# Minibinder against an *Anaerolineaceae* putative pre-16S rRNA nuclease

The most distinctive residue of this site is a phenylalanine on a target helix, its ring open to a partner and surrounded by both greasy and positively charged neighbors. The target is the putative pre-16S rRNA nuclease from an Anaerolineaceae bacterium, and the binder is a 66-residue minibinder.

Target sequence: MTDIKATGRKFLGVDHGDKRIGLALSDDTLRFARPLRIIEHVSREDDAKRVIDIAHIEACTDILVGVPYDSDGNVGPRARKVLRFVEMLKSLTTLQVDVWDESGSTMAFKNLSLQMGQSAKQRRKPSDDRVAALILQDYLDNHYLAKDKND

Starting design: MPPRSRMSYSERMRRYRQNQRIIRILRRQIEVLKKLLAVSKNEKKSREYWKMIILLEILISMLQQQ

Co-folded model of the target and the binder:
């Protein structure tokens, strides 16, 4: 068994919205993501500086940014805004900065909201630290969940 | 010019009460998931339980804002 604690990695998950930025943290075993906080959007550069400061305060090694690709998987206007934020992060920090397609998390939320009889407006994904945690959790499950090993 | 459509007080209260009933159901489901998580020995299932808890908490938050 590879000891998960030996990875030495800690992720700050980011859901960058037009009005608010949701933040989440991985645990020290890379099993669970938890909501951390919401900060208000100011500007691309200010947002990036504050996110980097928080990553350092929380002793993160990695920043993971959810990207809202189109239903076809293409880069639309919302995804372009987020990718510009990602490039700003990369220009300002030596921390590992990666992206993750948030469509899986968004689809699950939309499907459940539809089953609850919510309108199209009510099914819009909020910008929230819980949403950042959902995105980060999906990433951790995809990258750090032990699979059947065929040695 | 006609005024914009307005929801009556009794319609707003009906929606509020319905939302509160849904929230109670979601909270009960979260408590079940927390118990399953606490005793789970399967890492994949533990991650699934946690992810569903987060999703349900997002829904509760949205319903509380309506």
């Amino acid at each position: 068994m590879t000891d998960i604690k030996a990875t030495g990695r800690k992720f700050l998950g980011v859901d960058h919205g037009d009005k608010r930025i949701g933040l989440a943290l991985s645990d020290d075993t890379l099993r669970f993501a938890r909501p951390l906080r919401i900060i208000e959007h100011v500007s691309r550069e200010d947002d990036a500086k504050r996110v980097i400061d928080i990553a350092h305060i929380e002793a993160c090694t990695d920043i993971l940014v959810g990207v809202p690709y189109d239903s076809d998987g293409n880069v639309g206007p919302r995804a372009r805004k987020v990718l510009r934020f990602v490039e700003m992060l990369k220009s300002l920090t030596t921390l590992q900065v990666d992206v993750w397609d948030e469509s899986g998390s968004t689809m699950a939320f939309k499907n459940l909201s539809l089953q609850m009889g919510q309108s199209a407006k009510q099914r819009r994904k909020p910008s929230d630290d819980r949403v950042a945690a959902l995105i980060l959790q999906d990433y951790l499950d995809n990258h750090y969940l032990a699979k059947d090993k065929n040695d | 010019m006609p005024p914009r459509s307005r929801m009556s007080y009794s319609e707003r209260m009906r929606r509020y009460r319905q939302n509160q009933r849904i929230i109670r159901i979601l909270r009960r489901q979260i408590e079940v998931l927390k118990k399953l998580l606490a005793v789970s020995k399967n890492e994949k299932k533990s991650r699934e339980y946690w992810k569903m808890i987060i999703l349900l908490e997002i829904l509760i938050s949205m319903l509380q804002q309506q």

That phenylalanine is Phe109 of the target. Binder helix 2 lies across it, with Leu55, Ile58 and Met62 all touching the ring. Toward one end of the same helix, Trp50 packs on target Phe32 and Arg34 and hydrogen-bonds to Gln137, while Arg47 forms a salt bridge with Asp141 and hydrogen-bonds to backbone of the target's C-terminal segment. Lys51 pairs with Asp138 and Asp141. Helix 1 adds less, chiefly Leu37 against Phe32.

No protein described here has been made or assayed; structures, contacts and effects on binding are all computed. Each variant is compared with the incumbent, the best design so far, which at first is the starting design.

## 1. Lys44Leu

The Lys44Leu variant is expected to bind about as well as the incumbent, which stays. Lys44, on helix 2, rests against target Leu145 near the interface edge. Leu44 makes only slight contact there, while Leu59 picks up target Met116. The lysine's charge has no partner in the model, which may be why losing it costs little.

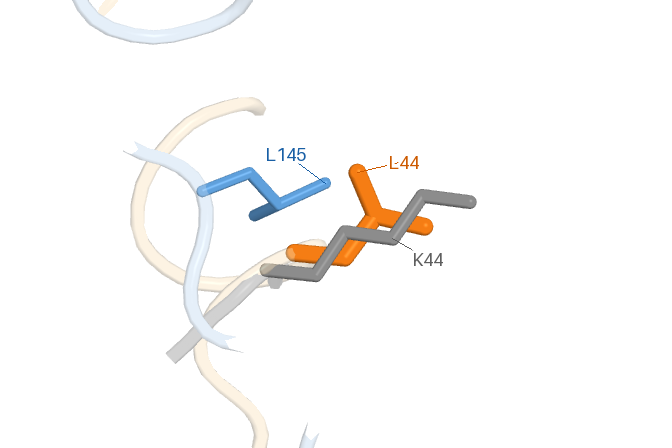
Lys44Leu near target Leu145, with the old side chain in gray, the new one in orange and the target in blue. In every panel, a dashed line is a polar contact in that particular model; the text goes by what most predictions agree on, which may be fewer bonds.

## 2. Arg47Glu + Met62Phe + Gln66Thr

With these three substitutions the variant is expected to be a much weaker binder, and the incumbent stays. The model no longer settles on a reliable pose, so there are no new contacts to compare. In the incumbent, Arg47 bridges to target Asp141, Met62 packs on Phe109 and Pro126, and Gln66 hydrogen-bonds to Gln118 and Gln122. Glu47 would set negative charge against Asp141, a likely problem, but the three changes are not separated.

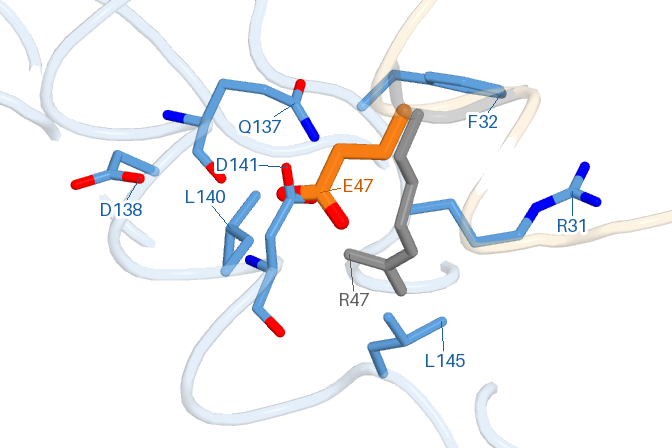
Arg47Glu laid onto the earlier design's pose, near target Arg31, Asp138 and Asp141.

## 3. Ser46Asp

Little change is expected from Ser46Asp, and the incumbent is kept. Position 46 touches target Phe32 both before and after. Elsewhere, Ile54 loses its contact with Arg130. The new charge gains no partner in the model, which fits a neutral result.

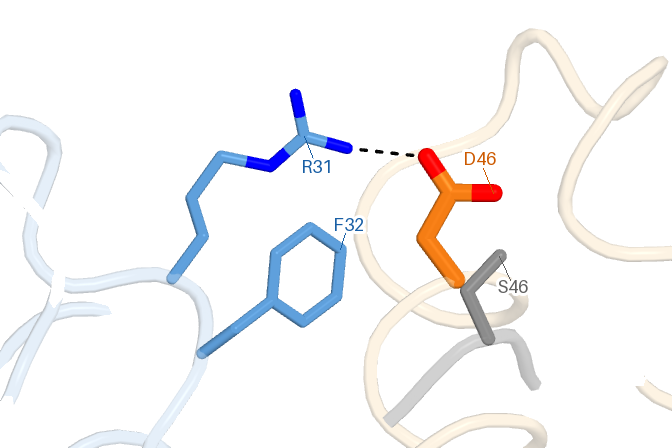
Ser46Asp beside target Arg31 and Phe32.

## 4. Leu56His + Ile58His

This double variant is expected to be a far weaker binder than the incumbent, which remains in place. Ile58 sits mid-helix against target Phe109, Pro126, Arg130 and Val131; Leu56 only grazes Leu112. With both histidines in, the predicted pose is lost. Histidine is more polar than either original residue and probably suits the greasy surface around Phe109 less well, though the pair doesn't show which change matters more.

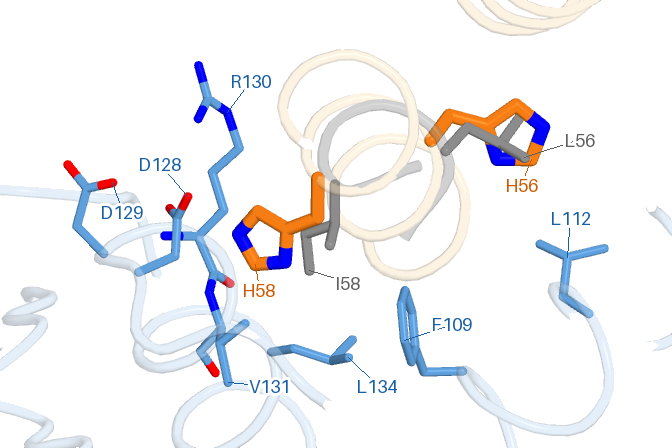
Leu56His and Ile58His laid onto the earlier design's pose, near target Phe109, Leu112, Arg130 and Val131.

## 5. Trp50Val + Ile58Leu

A much weaker binder is expected here too, so neither substitution is carried forward. Trp50 packs on target Phe32, Ala33, Arg34 and Gln137, and hydrogen-bonds to Gln137 and to the backbone of Ala33. Valine is smaller, has no aromatic ring and cannot form side-chain hydrogen bonds, so it could not replace that set. Ile58Leu is the milder change on paper, but the two were made together and the blame cannot be assigned.

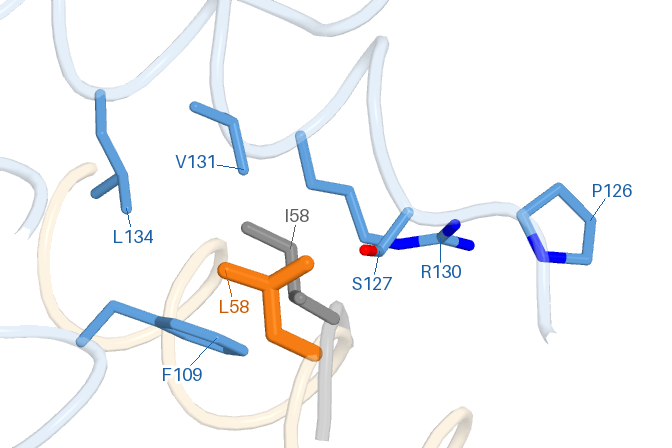
Ile58Leu near target Phe109, Pro126, Arg130 and Val131.

## 6. Ile58Gln + Met62Asn

The variant is predicted to bind far less well, and the incumbent holds. Ile58 and Met62 both pack on target Phe109 and Pro126. Glutamine and asparagine put polar groups at both positions, a probable mismatch with that nonpolar pair, and no dependable pose survives. Their separate effects remain unknown.

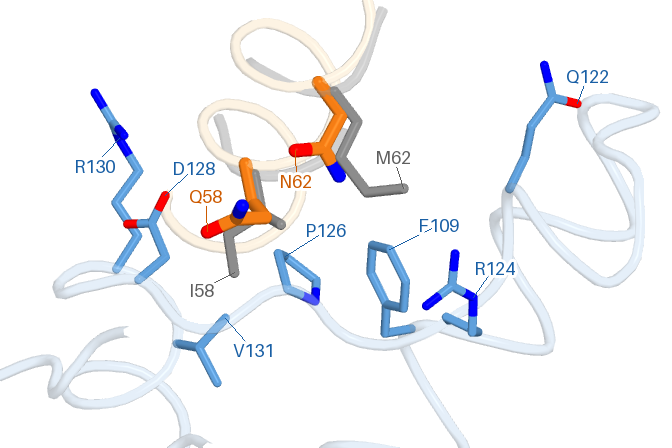
Ile58Gln and Met62Asn laid onto the earlier design's pose, near target Phe109, Pro126 and Arg130.

## 7. Ser5Glu + Ile22Leu + Leu59Phe

This variant is expected to be a stronger binder and becomes the incumbent, so Glu5, Leu22 and Phe59 are carried forward. Leu59 packs on target Leu112 and Ser113; Phe59 keeps both and adds Phe109, Met116 and Gln118. Leu22 now packs on Met116, which Ile22 only grazed, and the unchanged Leu56 gains Leu112. Position 5 has no steady target contact in either design. The larger aromatic ring at 59 plausibly helps by covering more nonpolar surface, but no variant isolates it.

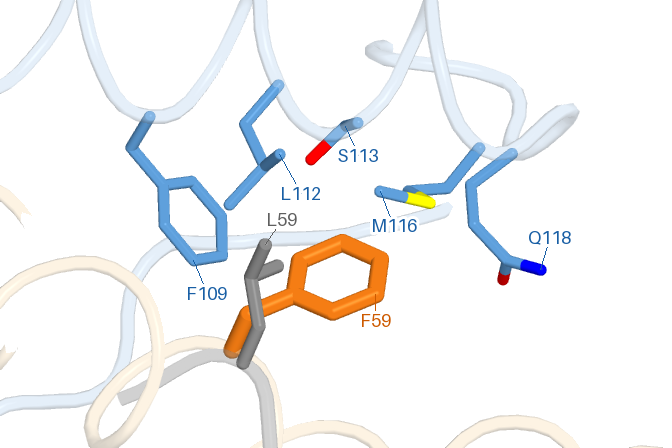
Leu59Phe among target Phe109, Leu112, Ser113, Met116 and Gln118.

## 8. Leu37Ala + Arg47Lys + Gln65Trp

Binding is expected to be much weaker, and the incumbent stays. Leu37 covers target Phe32, Arg47 holds Asp141 and the backbone of Leu30, Arg31 and Tyr144, and Gln65 lies close to Pro126 without packing firmly. The variant has no trustworthy pose. Lysine keeps the positive charge but has fewer groups for hydrogen bonding than arginine, and alanine covers less of Phe32; either could contribute, as could the bulky Trp65.

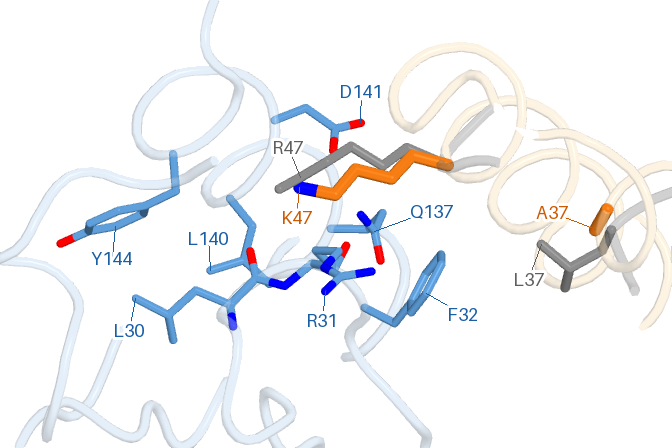
Leu37Ala and Arg47Lys laid onto the earlier design's pose, near target Phe32, Asp141 and Tyr144.

## 9. Met1Asp + Lys44Arg

The two substitutions together are expected to leave binding about where it was, and the incumbent is retained. Residue 1 has no steady contact with the target before or after. Arg44 packs on Leu145 just as Lys44 does, and the positive charge is preserved, so similar binding is unsurprising.

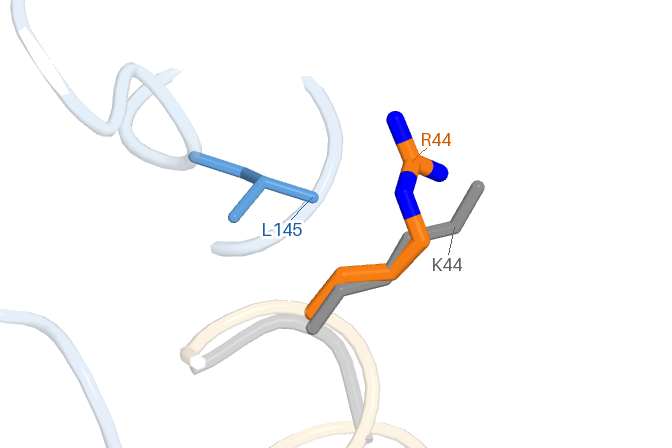
Lys44Arg near target Leu145.

## 10. Leu26Tyr + Arg47Phe + Ile54Val

A far weaker binder is expected, and none of the three changes is kept. Leu26, on helix 1, packs on target Met116; Ile54 packs on Arg130, Ala133 and Leu134; Arg47 makes its salt bridge and backbone hydrogen bonds. The pose again falls apart in the model. Phe47 has neither the charge nor the hydrogen-bonding groups to answer Asp141, a likely cost, but Tyr26 and Val54 cannot be cleared.

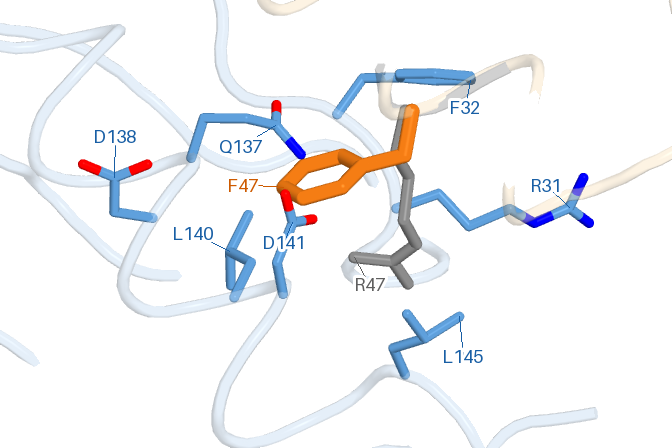
Arg47Phe laid onto the earlier design's pose, near target Arg31, Asp138 and Asp141.

## 11. Lys44Arg

On its own, Lys44Arg is expected to bind about as well as the incumbent, which does not change. Arg44 makes the same contact with target Leu145. One positive side chain replaces another, and the model finds nothing further for it to do.

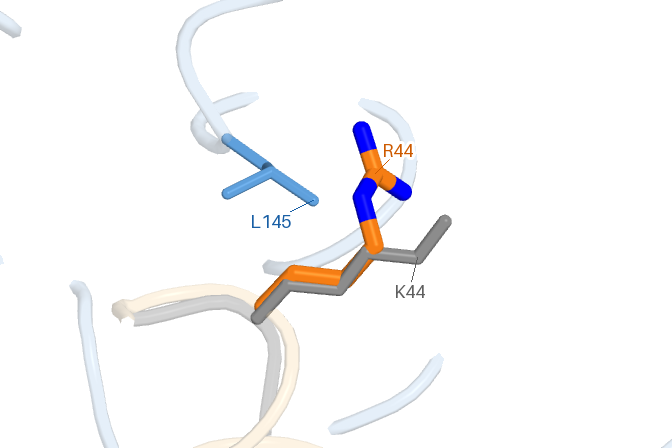
Lys44Arg near target Leu145.

## 12. Leu26Ala + Lys44Arg

This pair is expected to be a stronger binder and becomes the incumbent, carrying Ala26 and Arg44 forward. Lys44Arg alone made no real difference in this same background, so the gain depends on Leu26Ala, alone or in combination with Arg44.

The contacts do not readily explain it. Ala26 gives up target Met116, Phe59 loses Phe109, Leu55 exchanges Leu112 for Leu134, and Gln66 loses its hydrogen bond to Gln118. On the other side of the ledger, Trp50 regains a hydrogen bond to Gln137.

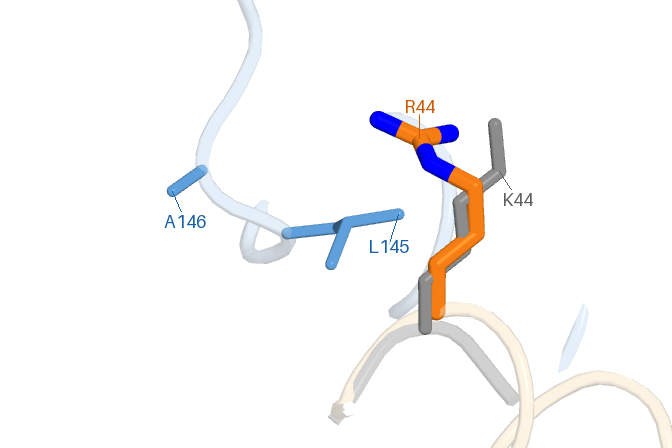
Lys44Arg near target Leu145 and Ala146.

## 13. Asn42Ser

Asn42Ser is expected to have no real effect, and the incumbent remains. Residue 42 lies in the loop between the binder's helices and has no steady target contact as either asparagine or serine, consistent with a neutral result.

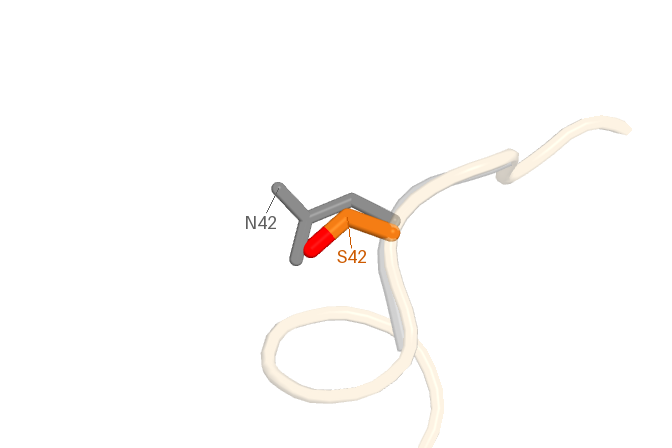
Asn42Ser, with no target residue close enough to be drawn.

## 14. Arg15Gln + Met62Val

Binding is expected to stay about level, so the incumbent keeps its place. Arg15 is away from the target, and so is Gln15. Val62 holds on to target Phe109 and Arg123 and adds Pro126, while Leu22 gains Gln118. Valine is smaller than methionine but still nonpolar, which probably lets it serve beside Phe109.

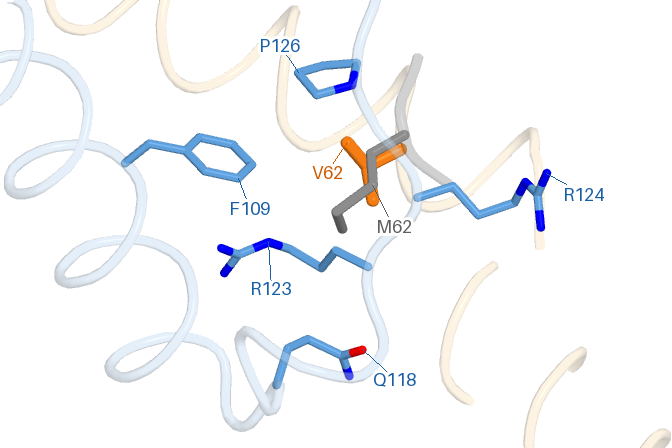
Met62Val near target Phe109, Gln118, Arg123 and Pro126.

## 15. Leu22Tyr + Arg44Leu

The double variant is expected to be a weaker binder, by a plain margin, and is set aside. Tyr22 packs on target Met116, which Leu22 only brushes, although contact with Gln118 goes. Leu44 loses most of its hold on Leu145. Leucine at 44 was neutral in the starting design, which casts some suspicion on Tyr22, but the background has since changed and the contacts do not settle the matter.

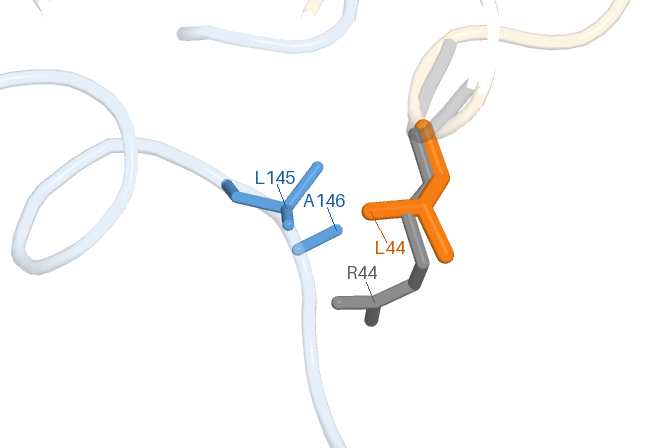
Arg44Leu near target Leu145 and Ala146.

## 16. Ile58Ala

Ile58Ala is expected to be a stronger binder and becomes the incumbent. As a single substitution, it earns the credit itself. Ala58 keeps target Phe109 and Pro126 but gives up Arg130, Val131 and Leu134, and Lys51 also loses Leu134. In return, Ile54 reaches Gln137, Met62 packs on Arg124, and Ser61 hydrogen-bonds to the backbone of Ser127. The smaller side chain may let its neighbors settle closer.

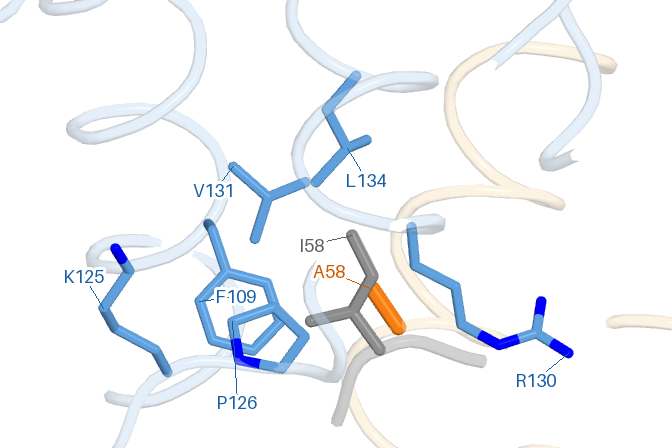
Ile58Ala near target Phe109, Pro126, Arg130, Val131 and Leu134.

## 17. Leu55Glu + Ser61Gln

A much weaker binder is expected, and the incumbent stands. Leu55 packs on target Ala108, Phe109 and Leu134, and Ser61 hydrogen-bonds to the backbone of Ser127. No stable pose is predicted for the variant. A negative charge at 55 would sit poorly on that nonpolar patch, a probable cause, though Gln61 may share in the loss.

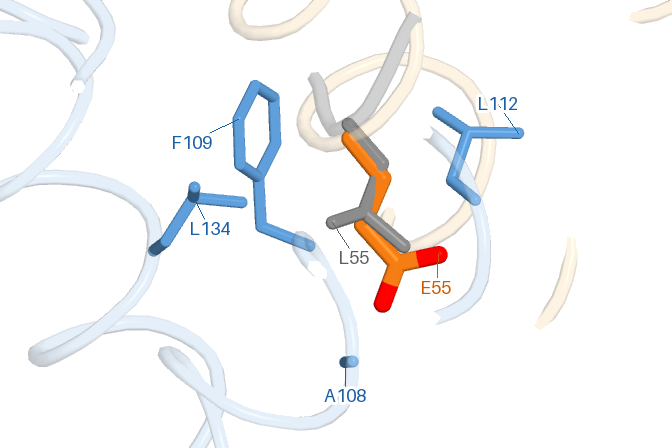
Leu55Glu laid onto the earlier design's pose, near target Ala108, Phe109, Leu112 and Leu134.

## The best design

The overall best is the Ile58Ala variant, which also carries Glu5, Leu22, Ala26, Arg44 and Phe59. It is expected to be a much stronger binder than the starting design.

Final design: MPPRERMSYSERMRRYRQNQRLIRIARRQIEVLKKLLAVSKNERKSREYWKMIILLEAFISMLQQQ

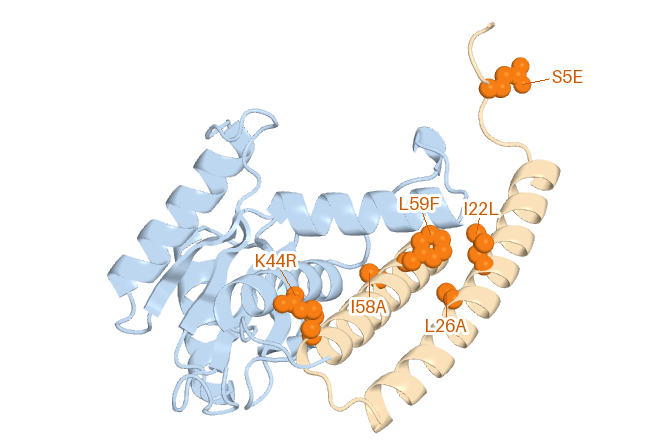
The whole final complex, with the target in pale blue, the binder in pale orange and the side chains that differ from the start as orange spheres.

## What this target wants from a binder

The predictions favor a helix that is nonpolar in the middle and carries positive charge toward the target's acidic helix. Around Phe109, position 55 appears to want leucine, and 62 a nonpolar side chain such as methionine or valine. Phenylalanine at 59 belongs to a favorable trio. Position 58 does best with small alanine; histidine, glutamine and leucine there all appeared in failed pairs, so their own effects are uncertain.

At the other end, the advice is to keep Arg47 for Asp141 and the nearby backbone, and Trp50 for Phe32, Arg34 and Gln137. Every variant that altered either was predicted to be much weaker, though always with other changes present. Lys51 still pairs with Asp138 in the best design, but was never varied.

Position 44 is forgiving, and alanine at 26 looks better than leucine even though it touches less of the target. Contact count alone is therefore a poor guide. The main things to avoid are polar or acidic side chains facing Phe109 and the loss of positive charge opposite Asp141.